Q: The target is a phosphoribosyltransferase family protein from Puniceicoccales.

Target sequence: MANQEYLTWEEFGSMLDTLTEGAREIHASHTIDRVVGISRGGLPIGVVLSHRLGVPFTPVEVKSYGEDRKQGDIQCDTPEEVLTRCKGHVLLVDDLADSGKTSDYLMSRLKALTQPEVTIATLYYKPTSIVRPQLYVKETSSWIIFPWEG

Starting minibinder sequence: MKKRIRNVGKVLFRVGREGKAGQITAEQYNIRSMALYGYMENMFKNPEDSDEIKESMQKVLDAMLDYIKKPDEESGKELQKAIDELVELLSQ

Computed backbone of the complex, before any changes:
């Protein structure tokens, strides 16, 4: 089903408040040492969660190459020095768990470097994703148009 | 791992008490309790665990859902029992 769903800034804020509630309980159970946001959609979410939890924030760029170069290839352009900061209990944040490939790739990279405990949080989760976030606000099968994309 | 399992339980019991006391909304209760469930579920994803440990882990997850659905004394005791049994197995 190829439905589209538009998310307003107000709805985004409400979903972020909800996500924060869950993230705080995980934090209370095992202190989150760092929020890692997956560029680009994870950056606005991650910055806010980092402030609300009072923990450091690391933006990470992970790209998926299209059909013109290598279909489905994933590369991380983030310098290894930055990735080595992602240790301890990491809250890995993205806007949507769609295929799950970017978070899966990043988890593999981090496992080889710092072996963090990774908790994944997203606003949306598609059940077709190879990675199920531990925390998400809403399950969807729709194409989500986020407010910064408009 | 054993300390984290016990901590999740303690935090979930607090969330349950707050929900029962009307101190948080139903939406807050749902996202907070399910975040703890999801965190615990992820902690249990180790393919090298024995079948006995995996079964005990599943009992904890099931008891968590029962408690989240109806946070009362009976379900709380069953969850604590499941947690204690798992922690004992992990200590061997």
């Amino acid at each position: 089903m190829a439905n589209q769903e538009y998310l307003t800034w107000e709805e985004f804020g409400s979903m972020l408040d909800t996500l924060t509630e869950g993230a705080r309980e995980i934090h209370a159970s095992h202190t989150i040492d760092r929020v890692v946001g997956i560029s680009r959609g994870g950056l606005p979410i991650g910055v806010v969660l980092s402030h609300r939890l009072g923990v450091p924030f690391t933006p990470v760029e992970v790209k998926s190459y299209g059909e013109d170069r290598k279909q489905g290839d994933i590369q991380c352009d983030t310098p290894e020095e930055v990735l080595t900061r992602c240790k301890g209990h990491v809250l890995l944040v993205d806007d949507l768990a769609d295929s799950g490939k970017t978070s899966d790739y990043l988890m593999s990279r981090l496992k080889a470097l710092t072996q963090p405990e990774v908790t994944i949080a997203t606003l949306y989760y598609k059940p077709t994703s190879i990675v199920r976030p531990q925390l998400y606000v809403k399950e969807t099968s729709s194409w989500i148009i986020f407010p910064w994309e408009g | 791992m054993k300390k984290r399992i016990r901590n999740v339980g303690k935090v979930l019991f607090r969330v349950g008490r707050e929900g029962k006391a009307g101190q948080i909304t139903a939406e807050q209760y749902n996202i907070r309790s399910m975040a703890l469930y999801g965190y615990m579920e992820n902690m249990f994803k180790n393919p090298e665990d024995s079948d006995e440990i995996k079964e005990s882990m599943q009992k904890v997850l099931d008891a968590m859902l029962d408690y989240i659905k109806k946070p009362d004394e009976e379900s709380g005791k069953e969850l604590q029992k499941a947690i204690d049994e798992l922690v004992e197995l992990l200590s061997q």

A: All structures and outcomes discussed here come from calculation, not from laboratory measurement.

Q: What does p.Val15His do in the binder's first helix?

A: It is computed to be strongly unfavorable. Val15 rests against target Glu25, whereas the histidine mutant cannot be placed reliably on the target. The ring may be too bulky for this spot.

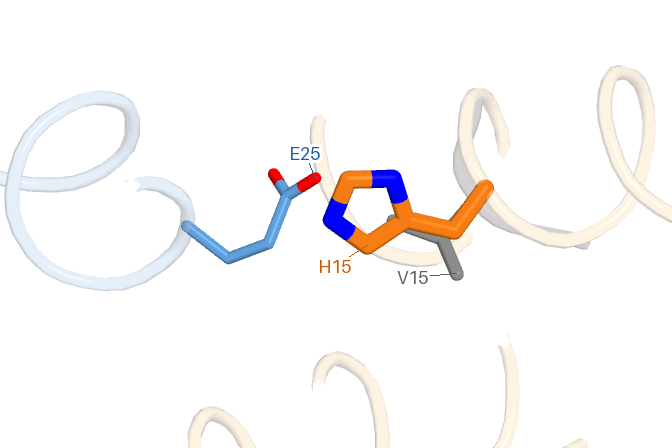
The p.Val15His mutant is overlaid on the baseline pose near target Glu25, with the old side chain gray, the new one orange and the target's residues blue. Throughout, dashed lines are the polar contacts of just the one model drawn; only those that persist from model to model count as bonds in the text.

Q: How about p.Tyr39Phe, in the second helix?

A: The mutant scores far below the baseline. Tyr39 lies against target Ile26, His30, His89 and Glu117, and hydrogen bonds to His30 and Glu117. Phenylalanine lacks only the hydroxyl, yet no dependable complex emerges, which suggests that hydrogen bonding matters here.

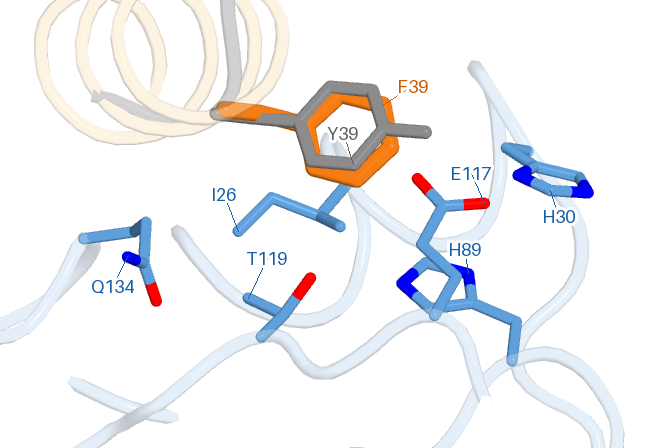
The p.Tyr39Phe mutant is superimposed on the baseline pose beside target Ile26, His30, His89 and Glu117.

Q: And p.Arg32Asp, on the same helix?

A: The calculation heavily disfavors it. Arg32 touches target Glu21 and Glu25 and forms a salt bridge with the latter. With aspartate the binder's placement becomes uncertain, plausibly because a negative charge now faces an acidic patch.

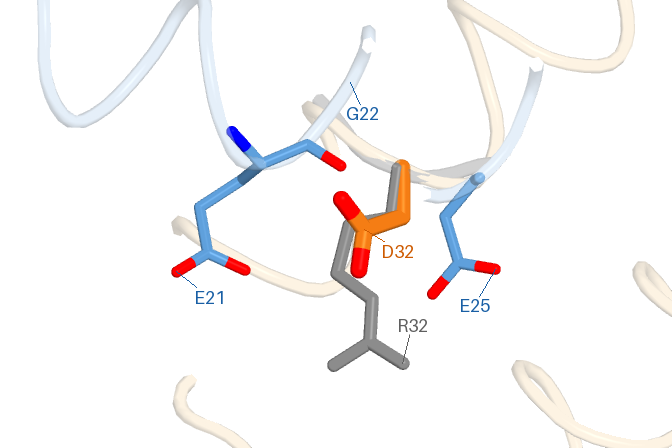
Target Glu21 and Glu25 appear with p.Arg32Asp, laid onto the baseline pose.

Q: What happens with p.Arg32Phe?

A: This is also very unfavorable, with no convincing docked arrangement. Phenylalanine brings bulk without negative charge, so repulsion cannot explain both results. The likelier common cause is loss of the salt bridge to target Glu25.

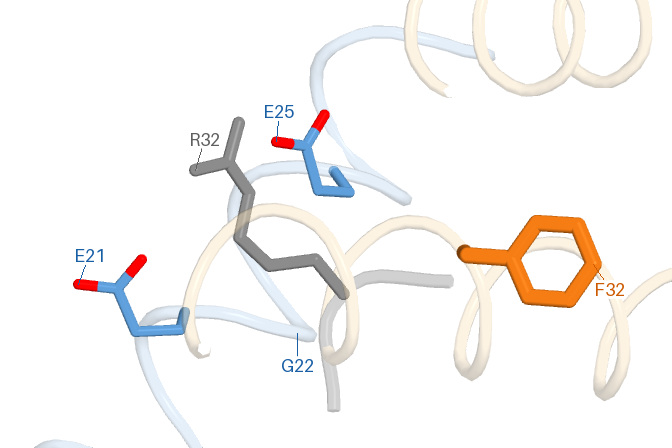
The p.Arg32Phe mutant is set on the baseline pose near target Glu21, Gly22 and Glu25.

Q: How does p.Val11Thr fare in the first helix?

A: The modelled interface improves greatly, and this mutant becomes the baseline. Valine contacts target Ala28 and Ser29, while threonine leans on Glu25 and hydrogen bonds to Ser29. It keeps valine's branched shape, so the added hydroxyl probably accounts for the gain.

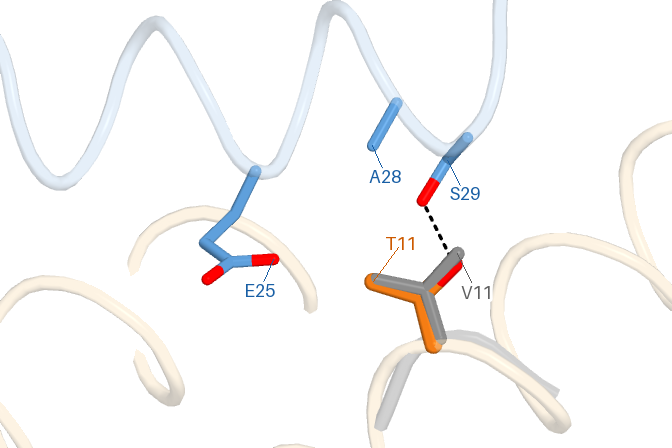
The p.Val11Thr mutation is shown with target Glu25, Ala28 and Ser29.

Q: What about p.Met34Phe, in the second helix?

A: It scores below the baseline, so methionine stays. Both side chains only graze target Gln134, and the contacts do not explain the decline.

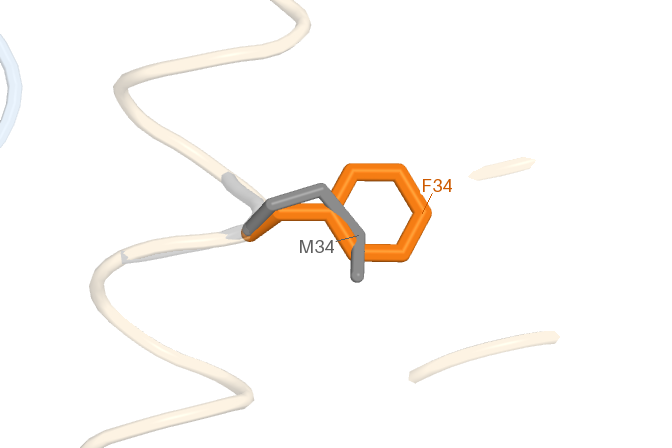
The p.Met34Phe mutation is shown with no target residue near enough to draw.

Q: Suppose p.Val15Lys and p.Tyr39Asn come together, one on each helix?

A: The modelled interface deteriorates sharply. Lys15 makes a salt bridge with target Glu25, which valine simply touches, but Asn39 keeps only target Ile26 among tyrosine's partners. Binder Asn7 and Thr11 also lose their hydrogen bonds to target Ser29. New contacts from binder Glu27, Ala35 and Asn42 do not compensate. Asparagine may be too short, although neither mutation can be blamed alone.

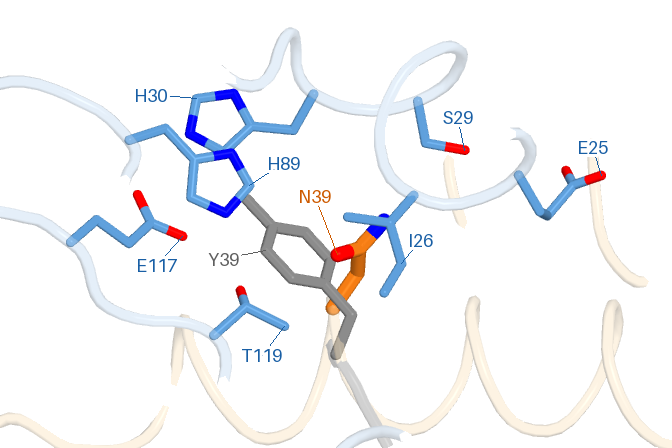
The p.Tyr39Asn mutation is drawn among target Ile26, His30, His89 and Glu117.

Q: What comes of p.Ile31Glu with p.Ala35Ser, both in the second helix?

A: The pair is strongly disfavored by the calculation. In the baseline, Ile31 sits against target Thr18 and Leu135, and Ala35 against target Gly22 and Ile26. The mutant has no trustworthy placement. Burying polar groups on this largely nonpolar surface is probably costly, though each mutation's share is unknown.

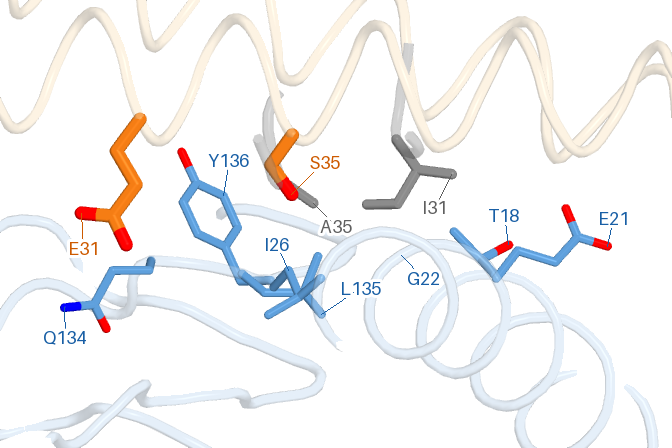
The p.Ile31Glu and p.Ala35Ser mutations appear with target Thr18, Gly22, Ile26 and Leu135.

Q: And p.Ala35Gly on its own?

A: It scores about level with the baseline, which keeps alanine. The methyl group's packing against target Gly22 and Ile26 gives way to faint contact with Ile26, Gln134 and Leu135. Binder Glu27 gains contact with target Thr18, while binder Asn42 loses its hydrogen bond to target Gln134. These shifts may roughly cancel.

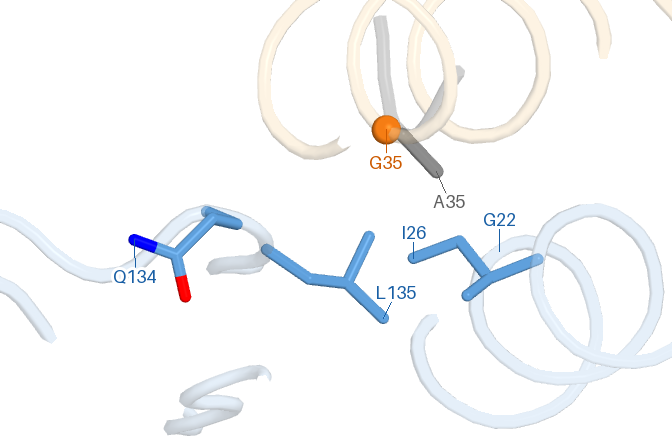
Target Gly22, Ile26, Gln134 and Leu135 are drawn around p.Ala35Gly.

Q: What is the effect of p.Tyr39His?

A: It is computed to be favorable and joins Thr11 in the baseline. Histidine retains contact with target Ile26 and His30, including the hydrogen bond to His30, but gives up His89 and Glu117. The hydrogen bonds from binder Asn7 and Thr11 to target Ser29 also disappear, so the contacts do not readily explain the gain. Still, a ring that can hydrogen bond to target His30 may be what separates histidine and tyrosine from phenylalanine and asparagine.

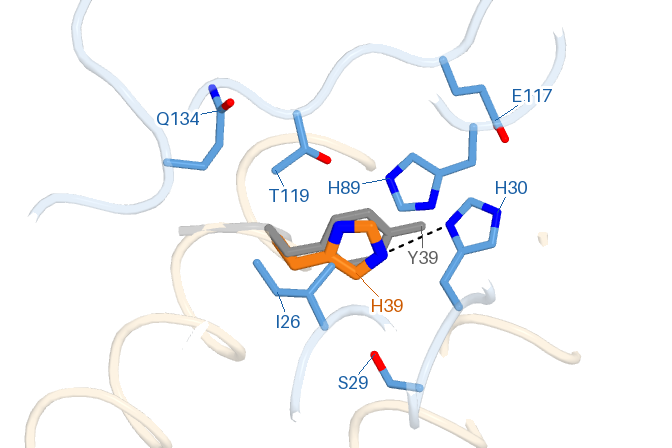
The p.Tyr39His mutation is shown beside target Ile26, His30, His89 and Glu117.

Q: How does p.His39Phe do alongside p.Pro71Ile, in a binder loop?

A: That mutant falls far below the baseline and has no well-defined position on the target. Phenylalanine cannot reproduce histidine's hydrogen bond to target His30, while Pro71 has no consistent target contact to lose. The earlier phenylalanine result points toward position 39, but an effect of the loop mutation cannot be excluded.

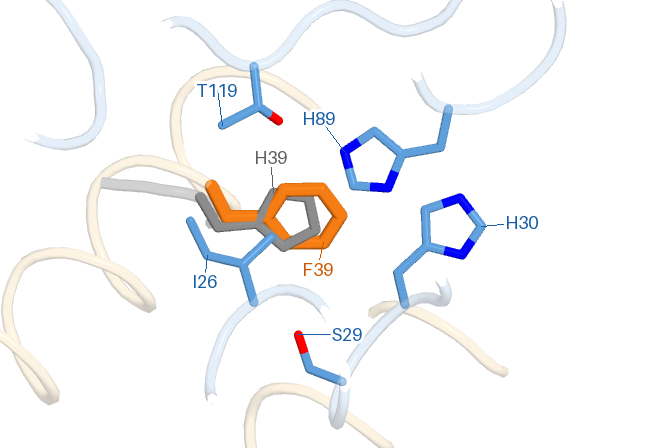
The p.His39Phe mutation appears with target Ile26, Ser29 and His30.

Q: What about p.Ala35Met plus p.Asn42Asp, along the second helix?

A: Together they are highly unfavorable, leaving the complex uncertain. Ala35 fits against target Gly22 and Ile26, where methionine may lack room. Asn42 touches target Gln134 and hydrogen bonds to the backbone of Val118, and aspartate lacks its amide donor. Either mutation could be responsible.

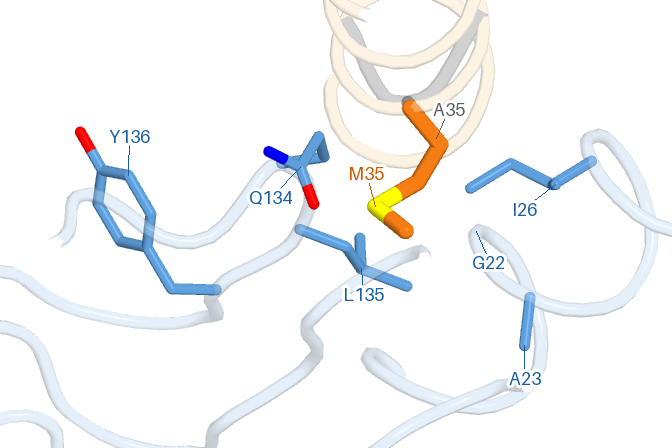
The p.Ala35Met mutation is overlaid on the baseline pose near target Gly22, Ile26 and Leu135.

Q: And the single mutation p.Asn42Phe?

A: The calculation disfavors it by a wide margin and yields no reliable docking. A large nonpolar ring cannot replace asparagine's hydrogen bond to the backbone of target Val118, and it may crowd target Gln134.

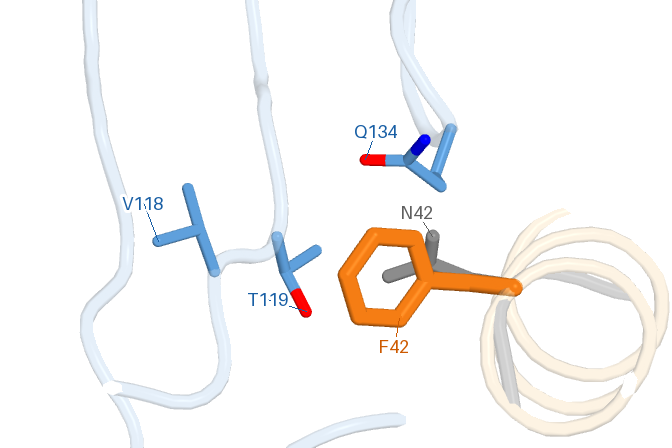
The p.Asn42Phe mutant is laid onto the baseline pose by target Val118, Thr119 and Gln134.

Q: Where does p.Ile31Phe come out?

A: Below the baseline, so isoleucine remains. Phenylalanine keeps the contacts with target Thr18 and Leu135 and adds Leu19, Gly22, Tyr136 and Val137. However, binder Glu27 loses a hydrogen bond to target Thr18, and binder Glu41 loses a salt bridge to target Arg132. The larger ring may shift the helix, gaining local packing at the expense of polar contacts on either side.

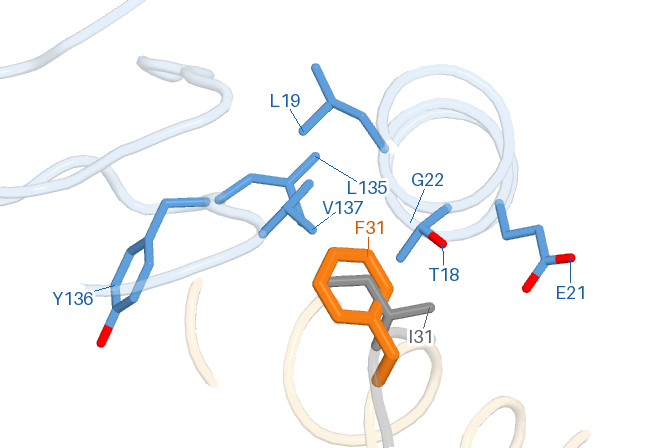
The p.Ile31Phe mutation is drawn with target Thr18, Leu19, Gly22, Leu135, Tyr136 and Val137.

Q: What happens when p.Ile31Val is combined with p.Leu36Lys on that helix?

A: The modelled interface deteriorates severely, and the binder's position is unresolved. Valine shortens the side chain that meets target Thr18 and Leu135, while lysine replaces a leucine lying against target Glu25. Lost nonpolar packing might outweigh any charge attraction, but the two effects cannot be separated.

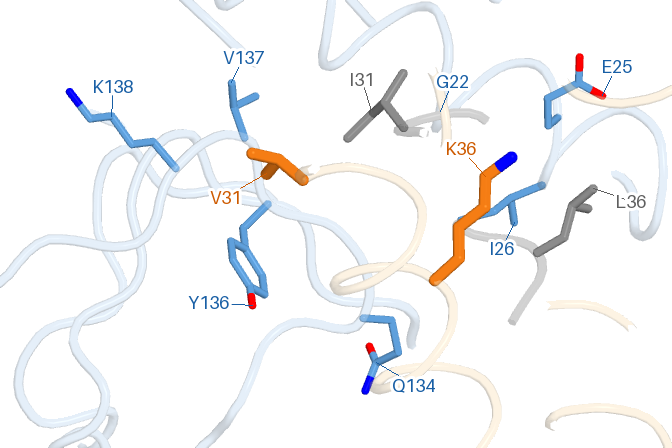
The p.Ile31Val and p.Leu36Lys mutations are superimposed on the baseline pose near target Gly22, Glu25 and Ile26.

Q: How about p.Gly38Asn, also in the second helix?

A: It is computed to be unfavorable. Glycine scarcely reaches target Gln134, whereas asparagine rests against it and hydrogen bonds to its backbone. Those added contacts leave the poorer outcome unexplained.

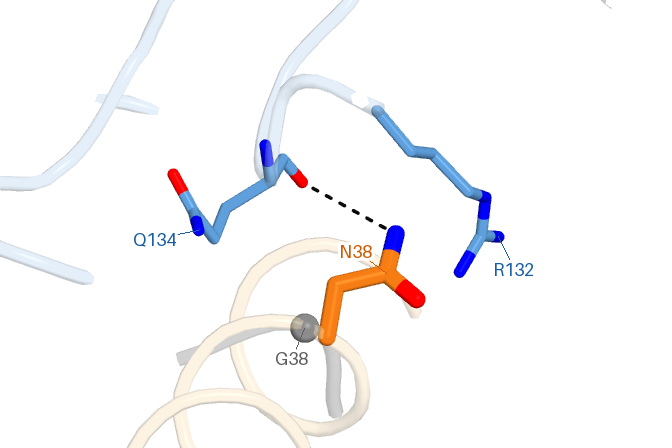
The p.Gly38Asn mutation is shown with target Arg132 and Gln134.

Q: What do p.Arg4Lys and p.Thr11Val do together in the first helix?

A: The mutant scores above the baseline, and both mutations are carried forward. Lysine preserves arginine's contact with target His30 and salt bridge with Glu117. The restored valine touches target Ala28 as well as Ser29. Threonine no longer hydrogen bonds to that serine in the His39 baseline, so its earlier advantage may have lapsed, but neither mutation can take the credit alone.

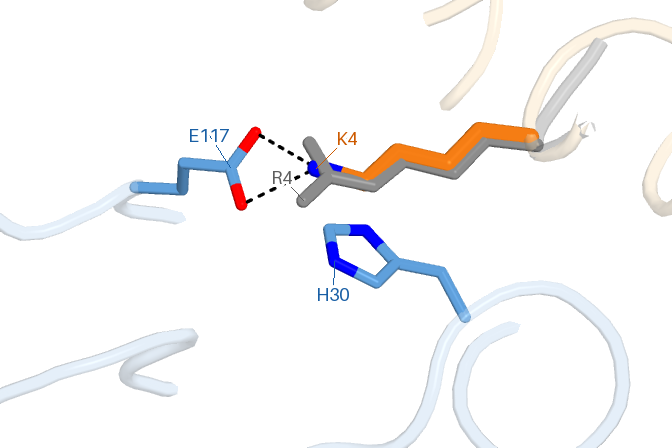
The p.Arg4Lys mutation appears beside target His30 and Glu117.

Q: And p.Gly38Asn on this baseline?

A: Here it is computed to be about neutral, and glycine stays. Asparagine again turns a glancing contact with target Gln134 into packing and a backbone hydrogen bond. Binder Val11 gains contact with target Glu25, but binder Asn42 loses its own hydrogen bond to target Gln134, so one interaction may simply replace another.

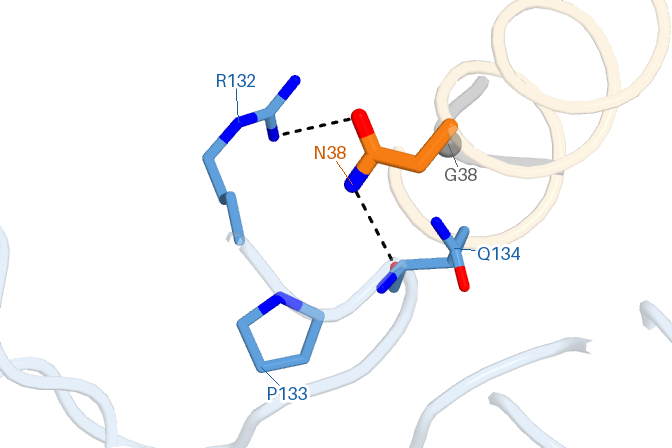
Target Arg132, Pro133 and Gln134 are drawn with p.Gly38Asn.

Q: Which design comes out best overall?

A: The one carrying p.Arg4Lys and p.Tyr39His, with position 11 back to valine. It scores far above the starting design, and its interface is predicted with confidence.

Final sequence: MKKKIRNVGKVLFRVGREGKAGQITAEQYNIRSMALYGHMENMFKNPEDSDEIKESMQKVLDAMLDYIKKPDEESGKELQKAIDELVELLSQ

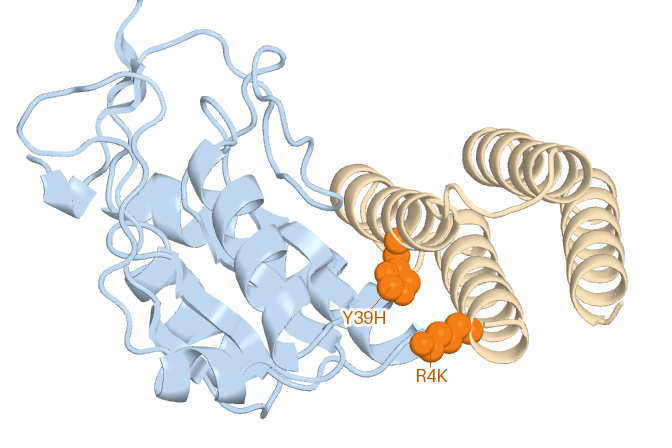
The whole final complex is shown with the target pale blue, the binder pale orange and the side chains changed by p.Arg4Lys and p.Tyr39His as orange spheres.

Q: What does this target want from a binder?

A: The predictions favor two helices that combine compact nonpolar packing with complementary charges. Binder Arg14 and Arg32 pair with target Glu25, binder Lys4 with target Glu117, and binder Glu41 with target Arg132. Packing comes from the binder's Val11, Val15, Ile31, Ala35 and Leu36. Position 35 appears to suit a very small residue, and the choice of valine or threonine at 11 may depend on the surrounding sequence.

Among the binder's hydrogen-bonding positions, the predictions favor a polar ring at 39 facing target His30, histidine ahead of tyrosine, and asparagine at 42 facing target Val118 and Gln134. They disfavor histidine at 15, aspartate at 32, and phenylalanine at 31, 32, 34, 39 or 42. Charge at 31 or 36 and larger residues at 35 also look risky, though that evidence comes only from paired mutations. Extra contact, as at 31 or 38, brings no predicted benefit by itself.